The target is PaREP6, a protein from the TACK group of archaea; the sequence shown may be one domain of it.

Target sequence: MEKWKKLEEEAREIRRSEADWNFIESQPPKIRAALKFYVETGDLYVASRIADMSIEEFNDLRKRAGIPNVC

Starting binder, a 93-residue minibinder: SKKEIKKRIKYIMVNTLIEIVKIIAKENPSEAEEAENLVNKFIKFLKESDDDDGEDAFFAFVDFLASKYPKYKPKIKPKLKKAKKQIKKIKSQ

Backbone model:
Amino acid sequence: MEKWKKLEEEAREIRRSEADWNFIESQPPKIRAALKFYVETGDLYVASRIADMSIEEFNDLRKRAGIPNVC
Amino acid sequence: SKKEIKKRIKYIMVNTLIEIVKIIAKENPSEAEEAENLVNKFIKFLKESDDDDGEDAFFAFVDFLASKYPKYKPKIKPKLKKAKKQIKKIKSQ
């Protein structure tokens, strides 16, 4: 149980540390919120729905934001 | 204060999401479990967020829930409208 929480936290910390925060903060409010949601949760599908994008489009945005696909 | 206003808005958003899960749970425990998992992820995001980005994400997320569970859309949409009205009122004070 403690190991599950540690792994989840480590993945989140990697996303936080690798993310291009200048790019994220420069985005329009809805897009910025979706990227921050992905950083915190690793949930690509829900983040894409918040951004009103396809999963494919959001995945490209994630890459532009420097956020690794670590869940 | 700005901090107090943000806290009140966050409270409204969290309560609205809980009410939506309860709407689904009255009829379908399996769908309610799924919705609760999605809502818990979003609430965690709101707790980590310290700015206005959470509000825009909340509106989009509730619209997403309504689309994902179209059977419950007639009951979800009024909850969103109520939340929007409450948030607007707080900001105007």

Every structure and every verdict below was computed, from a modelled interface rather than a laboratory measurement, so whether any of these designs really binds is unknown.

The first design carried a single swap, F64P, in the binder's third helix. It was disfavored by the calculation, and the baseline stayed as it was. Phe64 had packed against target Tyr45 and Arg49. With Pro64 the model no longer placed the interface with confidence, so its new contacts cannot be read. Proline lacks the aromatic ring and fits poorly inside a helix, which may explain the result.

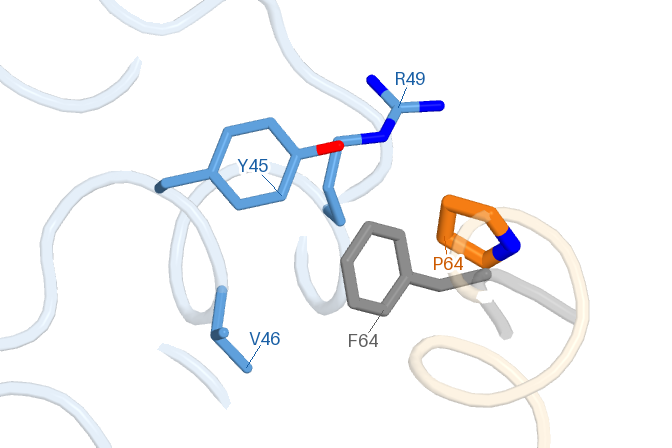
Binder F64P near target Tyr45, Val46 and Arg49, with the old side chain in gray, the new one in orange and the target's residues in blue. In every panel, a dashed line is a polar contact in that particular model; the discussion ignores those that don't recur across predictions.

The next design joined two swaps on helix 3, A57V/F64L. The calculation disfavored the pair, and the baseline was kept. Ala57 had only grazed target Ala33 and Ile50, while Phe64 lay against Tyr45 and Arg49. The variant's pose was too uncertain to show what replaced those contacts. Leucine is greasy but not aromatic, so a lost ring at 64 is one possible cause; the valine at 57 could equally be to blame.

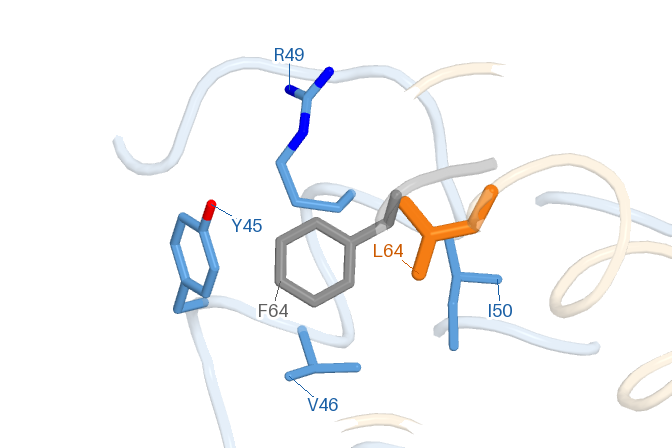
Binder F64L, drawn with target Tyr45, Val46, Arg49 and Ile50.

D53Q/F64L kept the leucine and paired it with a change in the loop between helices 2 and 3. This design, too, was disfavored by the calculation, leaving the baseline unchanged. Asp53 had formed salt bridges with target Arg32 and Lys36 and had packed on Ala33 between them. Glutamine is polar but uncharged, so it cannot replace those salt bridges, a likely part of the loss. With no reliable pose and two swaps at once, the shares cannot be separated.

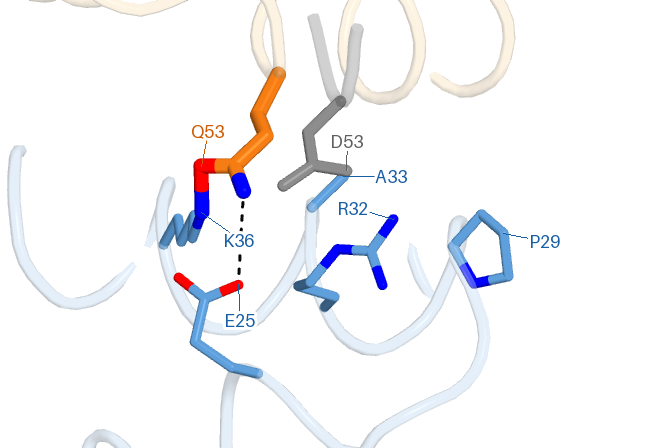
Binder D53Q beside target Glu25, Pro29, Arg32, Ala33 and Lys36.

F45E/A57E placed a negative charge on each of two helices facing the target. The computed verdict was again unfavorable, and the baseline did not move. Phe45, on helix 2, had packed on target Lys36, Phe37 and Glu40; Ala57 had made only slight contact with Ala33 and Ile50. The new contacts could not be modelled with confidence. Glutamate at 45 would bring charge to Phe37 and Glu40, a plausible penalty despite the nearby lysine, though the second glutamate may have contributed.

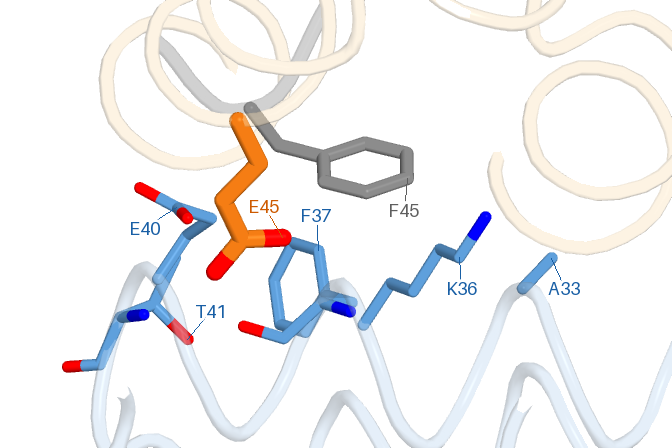
Binder F45E, laid onto the earlier design's pose, with target Ala33, Lys36, Phe37, Glu40 and Thr41.

F42W/F61L altered two aromatic residues, one on helix 2 and one on helix 3. The calculation disfavored this combination, so both phenylalanines remained in the baseline. Phe42 had packed on target Phe37 and Ile50, and Phe61 on Val46. One swap enlarged a side chain and the other removed a ring, so a poorer fit to this nonpolar patch is a reasonable inference. The uncertain pose does not show which change mattered more.

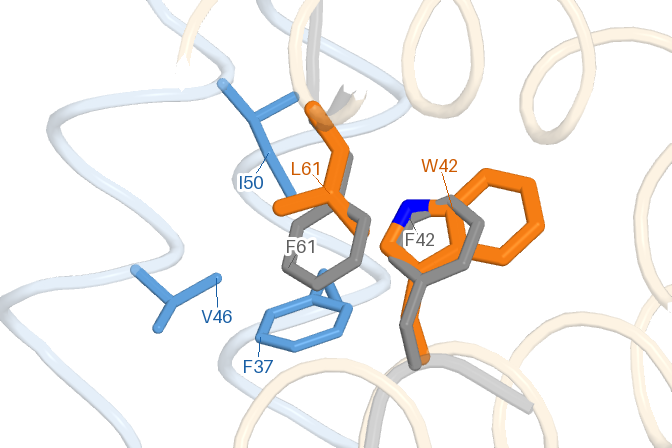
Binder F42W and F61L around target Phe37, Val46 and Ile50.

S30K/D63K added two lysines, one on helix 2 and one on helix 3. The calculation neither favored nor disfavored the design, rating it about level with the baseline, which was retained. Neither Ser30 nor Asp63 had held a steady contact with the target. The variant's own interface was not confidently placed, but a small effect is what one might expect from positions away from the contact surface.

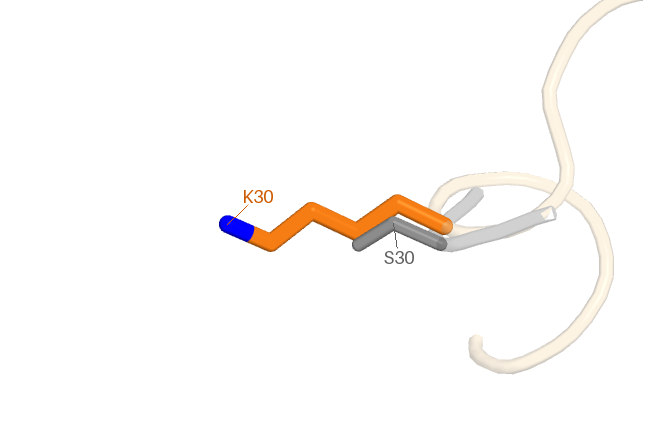
Binder S30K, with no target residue close enough to be drawn.

Y11K/A60G combined a swap on helix 1 with one on helix 3. It was favored by the calculation, and both changes entered the baseline. Residue 11 touched nothing on the target before or after. At 60, alanine had packed on target Ile50, whereas glycine only brushed it. The contacts therefore do not explain the gain: the one visible change was a slight loss of packing, and neither swap was tested alone.

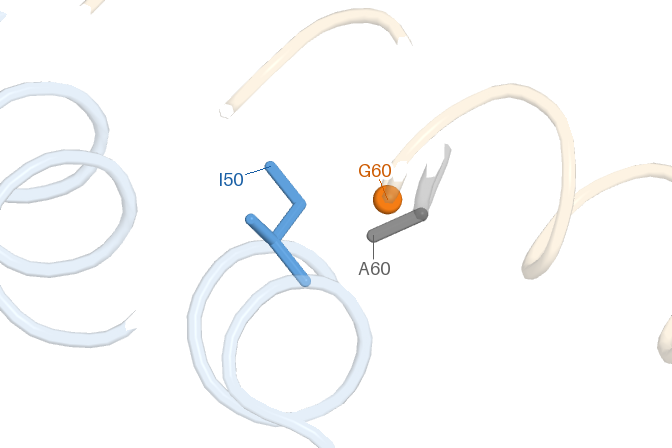
Binder A60G next to target Ile50.

D53V/A57L returned to the loop and to helix 3, this time with two nonpolar side chains. The calculation strongly disfavored it, and the baseline kept Asp53 and Ala57. Asp53 still bridged target Arg32 and Lys36, although it also sat near the like-charged Glu25. Valine cannot form a salt bridge, which probably cost the design heavily. No dependable pose emerged, however, and the larger side chain at 57 may have added to the damage.

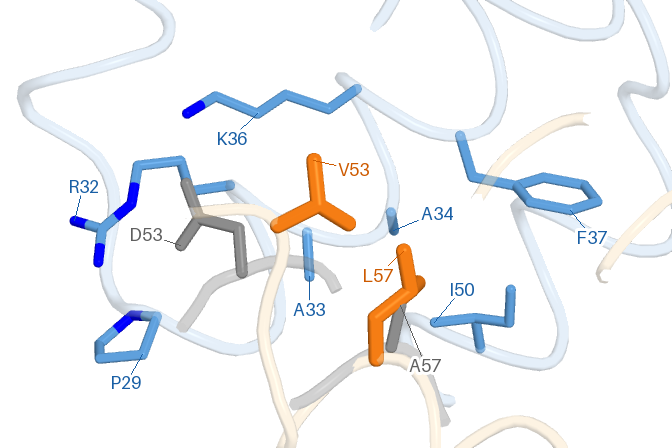
Binder D53V and A57L, laid onto the earlier design's pose, with target Pro29, Arg32, Ala33, Ala34, Lys36, Phe37 and Ile50.

L38W was a lone swap on helix 2. It was disfavored by the calculation and was not carried forward. Leu38 had made only marginal contact with target Val46. Tryptophan is much larger, and crowding at this edge of the interface is a possible reason, but the model gave no trustworthy placement with which to check it.

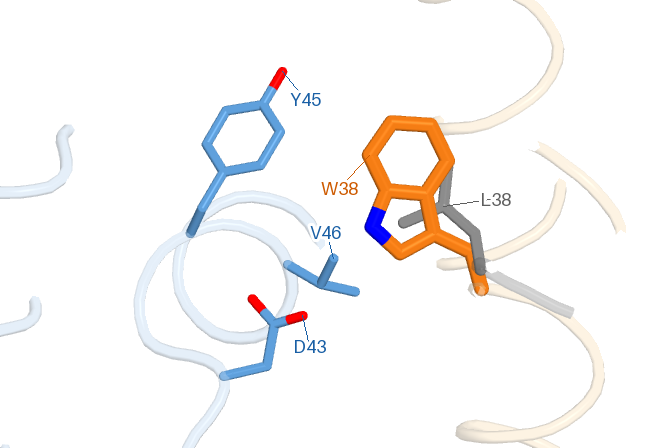
Binder L38W near target Asp43, Tyr45 and Val46.

D56V, another lone swap, lay near the start of helix 3. The calculation strongly favored it, and Val56 joined the baseline. Asp56 had hardly met target Pro29 and Ala33; Val56 packed on both and on Lys30. A nonpolar side chain suits proline and alanine better than a charged one does, which likely accounts for much of the gain. It came even though Phe42 lost its packing on target Ile50 in the same model.

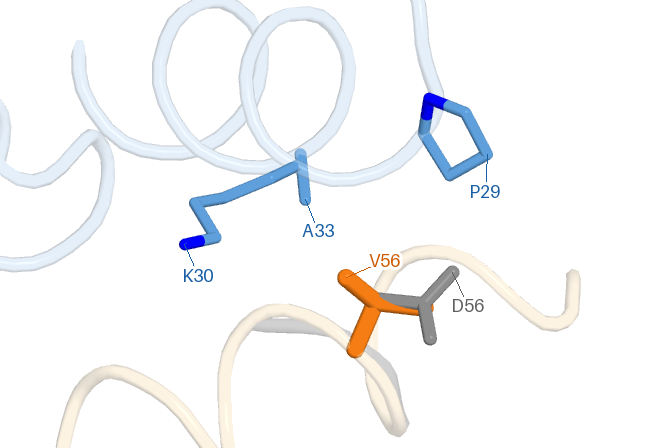
Binder D56V against target Pro29, Lys30 and Ala33.

F45Y/E48Q/F59E/K77L changed four residues: two on helix 2, one on helix 3 and one on helix 4. Together they were favored by the calculation, and all four entered the baseline. Tyr45 kept its packing on target Phe37 and Glu40, giving up Lys36 for Thr41. Glu48 had bridged Arg16 while sitting close to the like-charged Glu40; Gln48 instead hydrogen-bonded to Arg12 and to the backbone of Glu40. Residues 59 and 77 touched nothing on the target.

Elsewhere, Phe42 regained Ile50 and Lys44 a salt bridge with Glu8, while Ser49 packed on Glu40; Lys41 lost Thr41 and Phe64 lost Val46. Relief of the repulsion at Glu40 may have helped, but the gain belongs to the group.

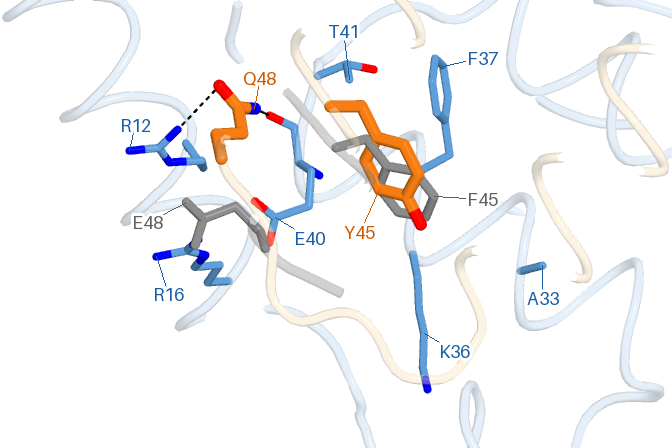
Binder F45Y and E48Q with target Arg12, Arg16, Ala33, Lys36, Phe37, Glu40 and Thr41.

D53N tested the loop aspartate by itself. The calculation strongly disfavored it, so Asp53 stayed in the baseline. Asn53 still packed on target Ala33 and Lys36, but both salt bridges, to Arg32 and Lys36, were gone. Asparagine is close to aspartate in size, so the missing charge is the likeliest cause. Nearby, Gln48 lost its hydrogen bond to the backbone of Glu40, Ser49 its packing on Glu40, and Asp51 its packing on Lys36.

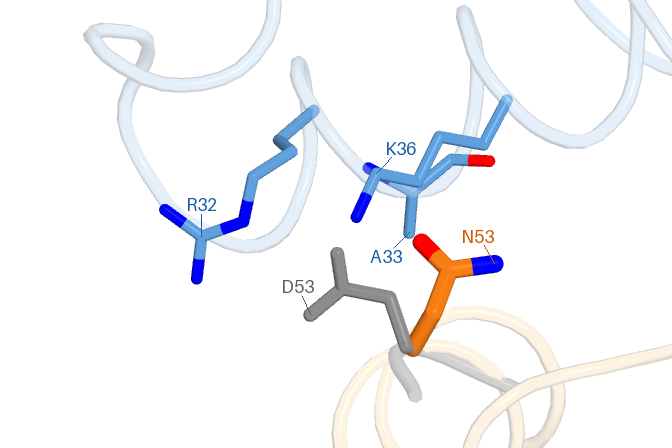
Binder D53N beside target Arg32, Ala33 and Lys36.

Q48H/D53S changed helix 2 and the loop together. It was strongly disfavored by the calculation, and neither swap was kept. His48 packed on target Glu40 but made neither of the hydrogen bonds that Gln48 had made. Ser53 touched only Ala33, without the salt bridges to Arg32 and Lys36. Lys41 gained packing on Phe37 and Thr41, evidently too little to compensate. The lost charge at 53 fits the result, though histidine's share is unknown.

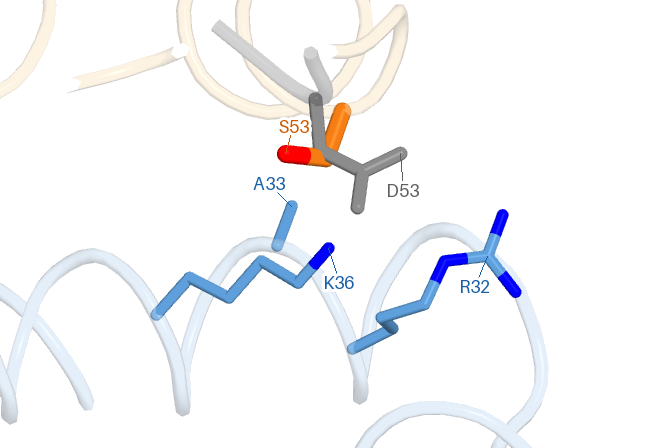
Binder D53S beside target Arg32, Ala33 and Lys36.

G60Q/F64S placed two polar side chains on helix 3. The calculation disfavored the pair, and the baseline kept Gly60 and Phe64. Gln60 gained packing on target Lys30 and Ile50, and Ala57 also settled on Ile50. Against that, Ser64 kept Arg49 but lost Tyr45, and Phe61 lost Ile50. Serine is small and has no ring, so weaker packing at 64 may have outweighed the new contacts; the glutamine's own effect was not isolated.

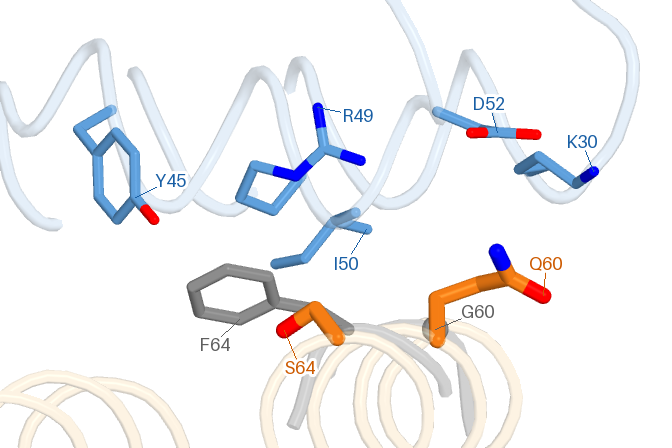
Binder G60Q and F64S with target Lys30, Tyr45, Arg49, Ile50 and Asp52.

D51Q was a single swap in the loop. It was strongly disfavored by the calculation, and Asp51 remained in the baseline. Asp51 had packed on target Lys36 and formed a salt bridge with it; Gln51 made no steady contact. The neighboring Asp50 took up a salt bridge with Lys36, yet Gln48 lost both its hydrogen bonds and Tyr45 its packing on Thr41. Loss of the negative charge at 51 is the simplest explanation, and the substitute at 50 did not make up for it.

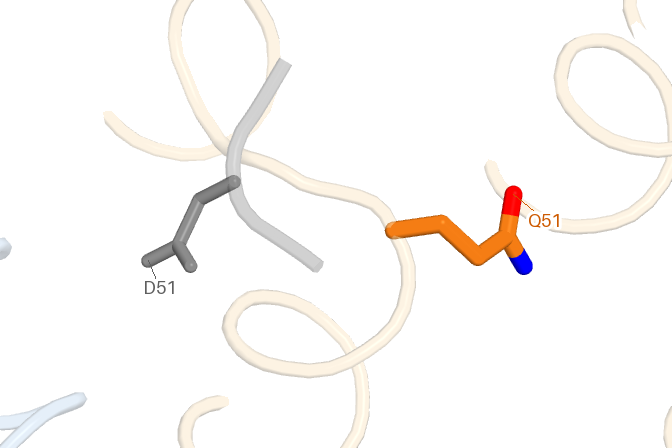
Binder D51Q, with the old binder laid onto the new pose and no target residue close enough to be drawn.

I18K/G54F paired a swap on helix 1 with one at the start of helix 3. It was favored by the calculation, and both changes were adopted. Neither position made steady contact with the target before or after, so the interface offers no explanation. An effect on the binder's own fold or solubility is conceivable, but nothing here shows it.

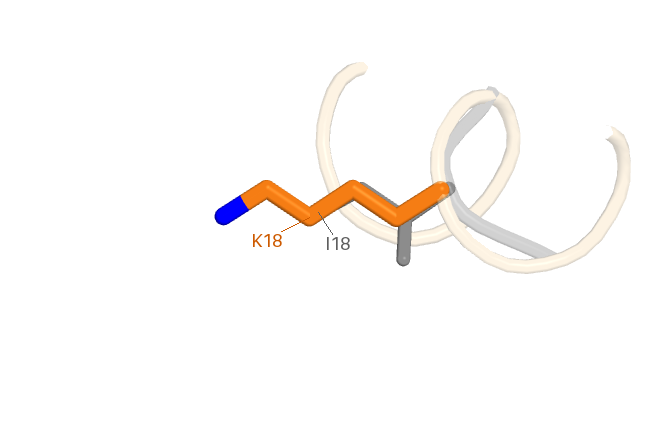
Binder I18K, with no target residue close enough to be drawn.

This design, with Lys18 and Phe54 added to the earlier favored swaps, was the overall best, and the calculation strongly favored it over the starting binder.

Final binder sequence: SKKEIKKRIKKIMVNTLKEIVKIIAKENPSEAEEAENLVNKFIKYLKQSDDDDFEVAFEGFVDFLASKYPKYKPKILPKLKKAKKQIKKIKSQ

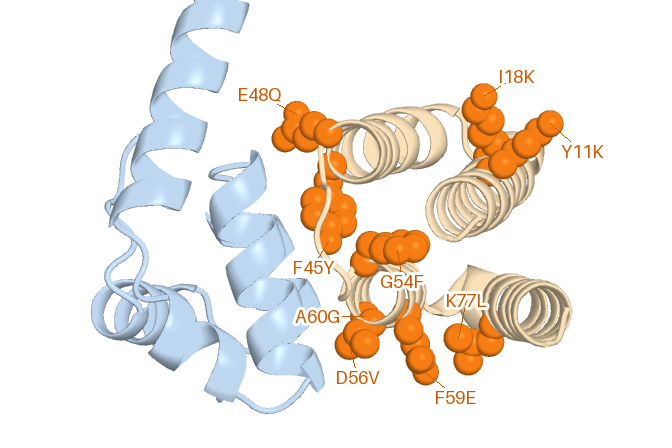
The whole final complex, with the target in pale blue, the binder in pale orange and the side chains that differ from the start as orange spheres.

The predictions favor a binder that meets this target with negative charge at one end of the interface and nonpolar, largely aromatic packing at the other. The clearest requirement is aspartate at 53, facing target Arg32 and Lys36: asparagine alone was strongly disfavored, and designs with glutamine, valine or serine there also fell short. Aspartate is likewise favored at 51, near Lys36. At 56, a small nonpolar side chain such as valine suits Pro29 and Ala33 better than aspartate.

Phenylalanine is the safest choice at 64, beside Tyr45 and Arg49; proline alone was disfavored, as were the combinations containing leucine or serine. Phe42 and Phe61 are best kept for Phe37, Val46 and Ile50, although they were only tested together. Tyrosine at 45 and glutamine at 48 belonged to a favored group, so their separate worth is unproven; glutamate at 45 appeared only in a disfavored pair.

Bulk deserves caution at 38, where tryptophan was disfavored. Alanine is the prudent choice at 57, since every design that changed it fared worse, always alongside another swap. Glycine at 60 came with a gain that its contacts do not explain. Lys41 and Lys44, which pair with target Asp43 and Glu8 in the final model, were never varied, so their importance is only suggested.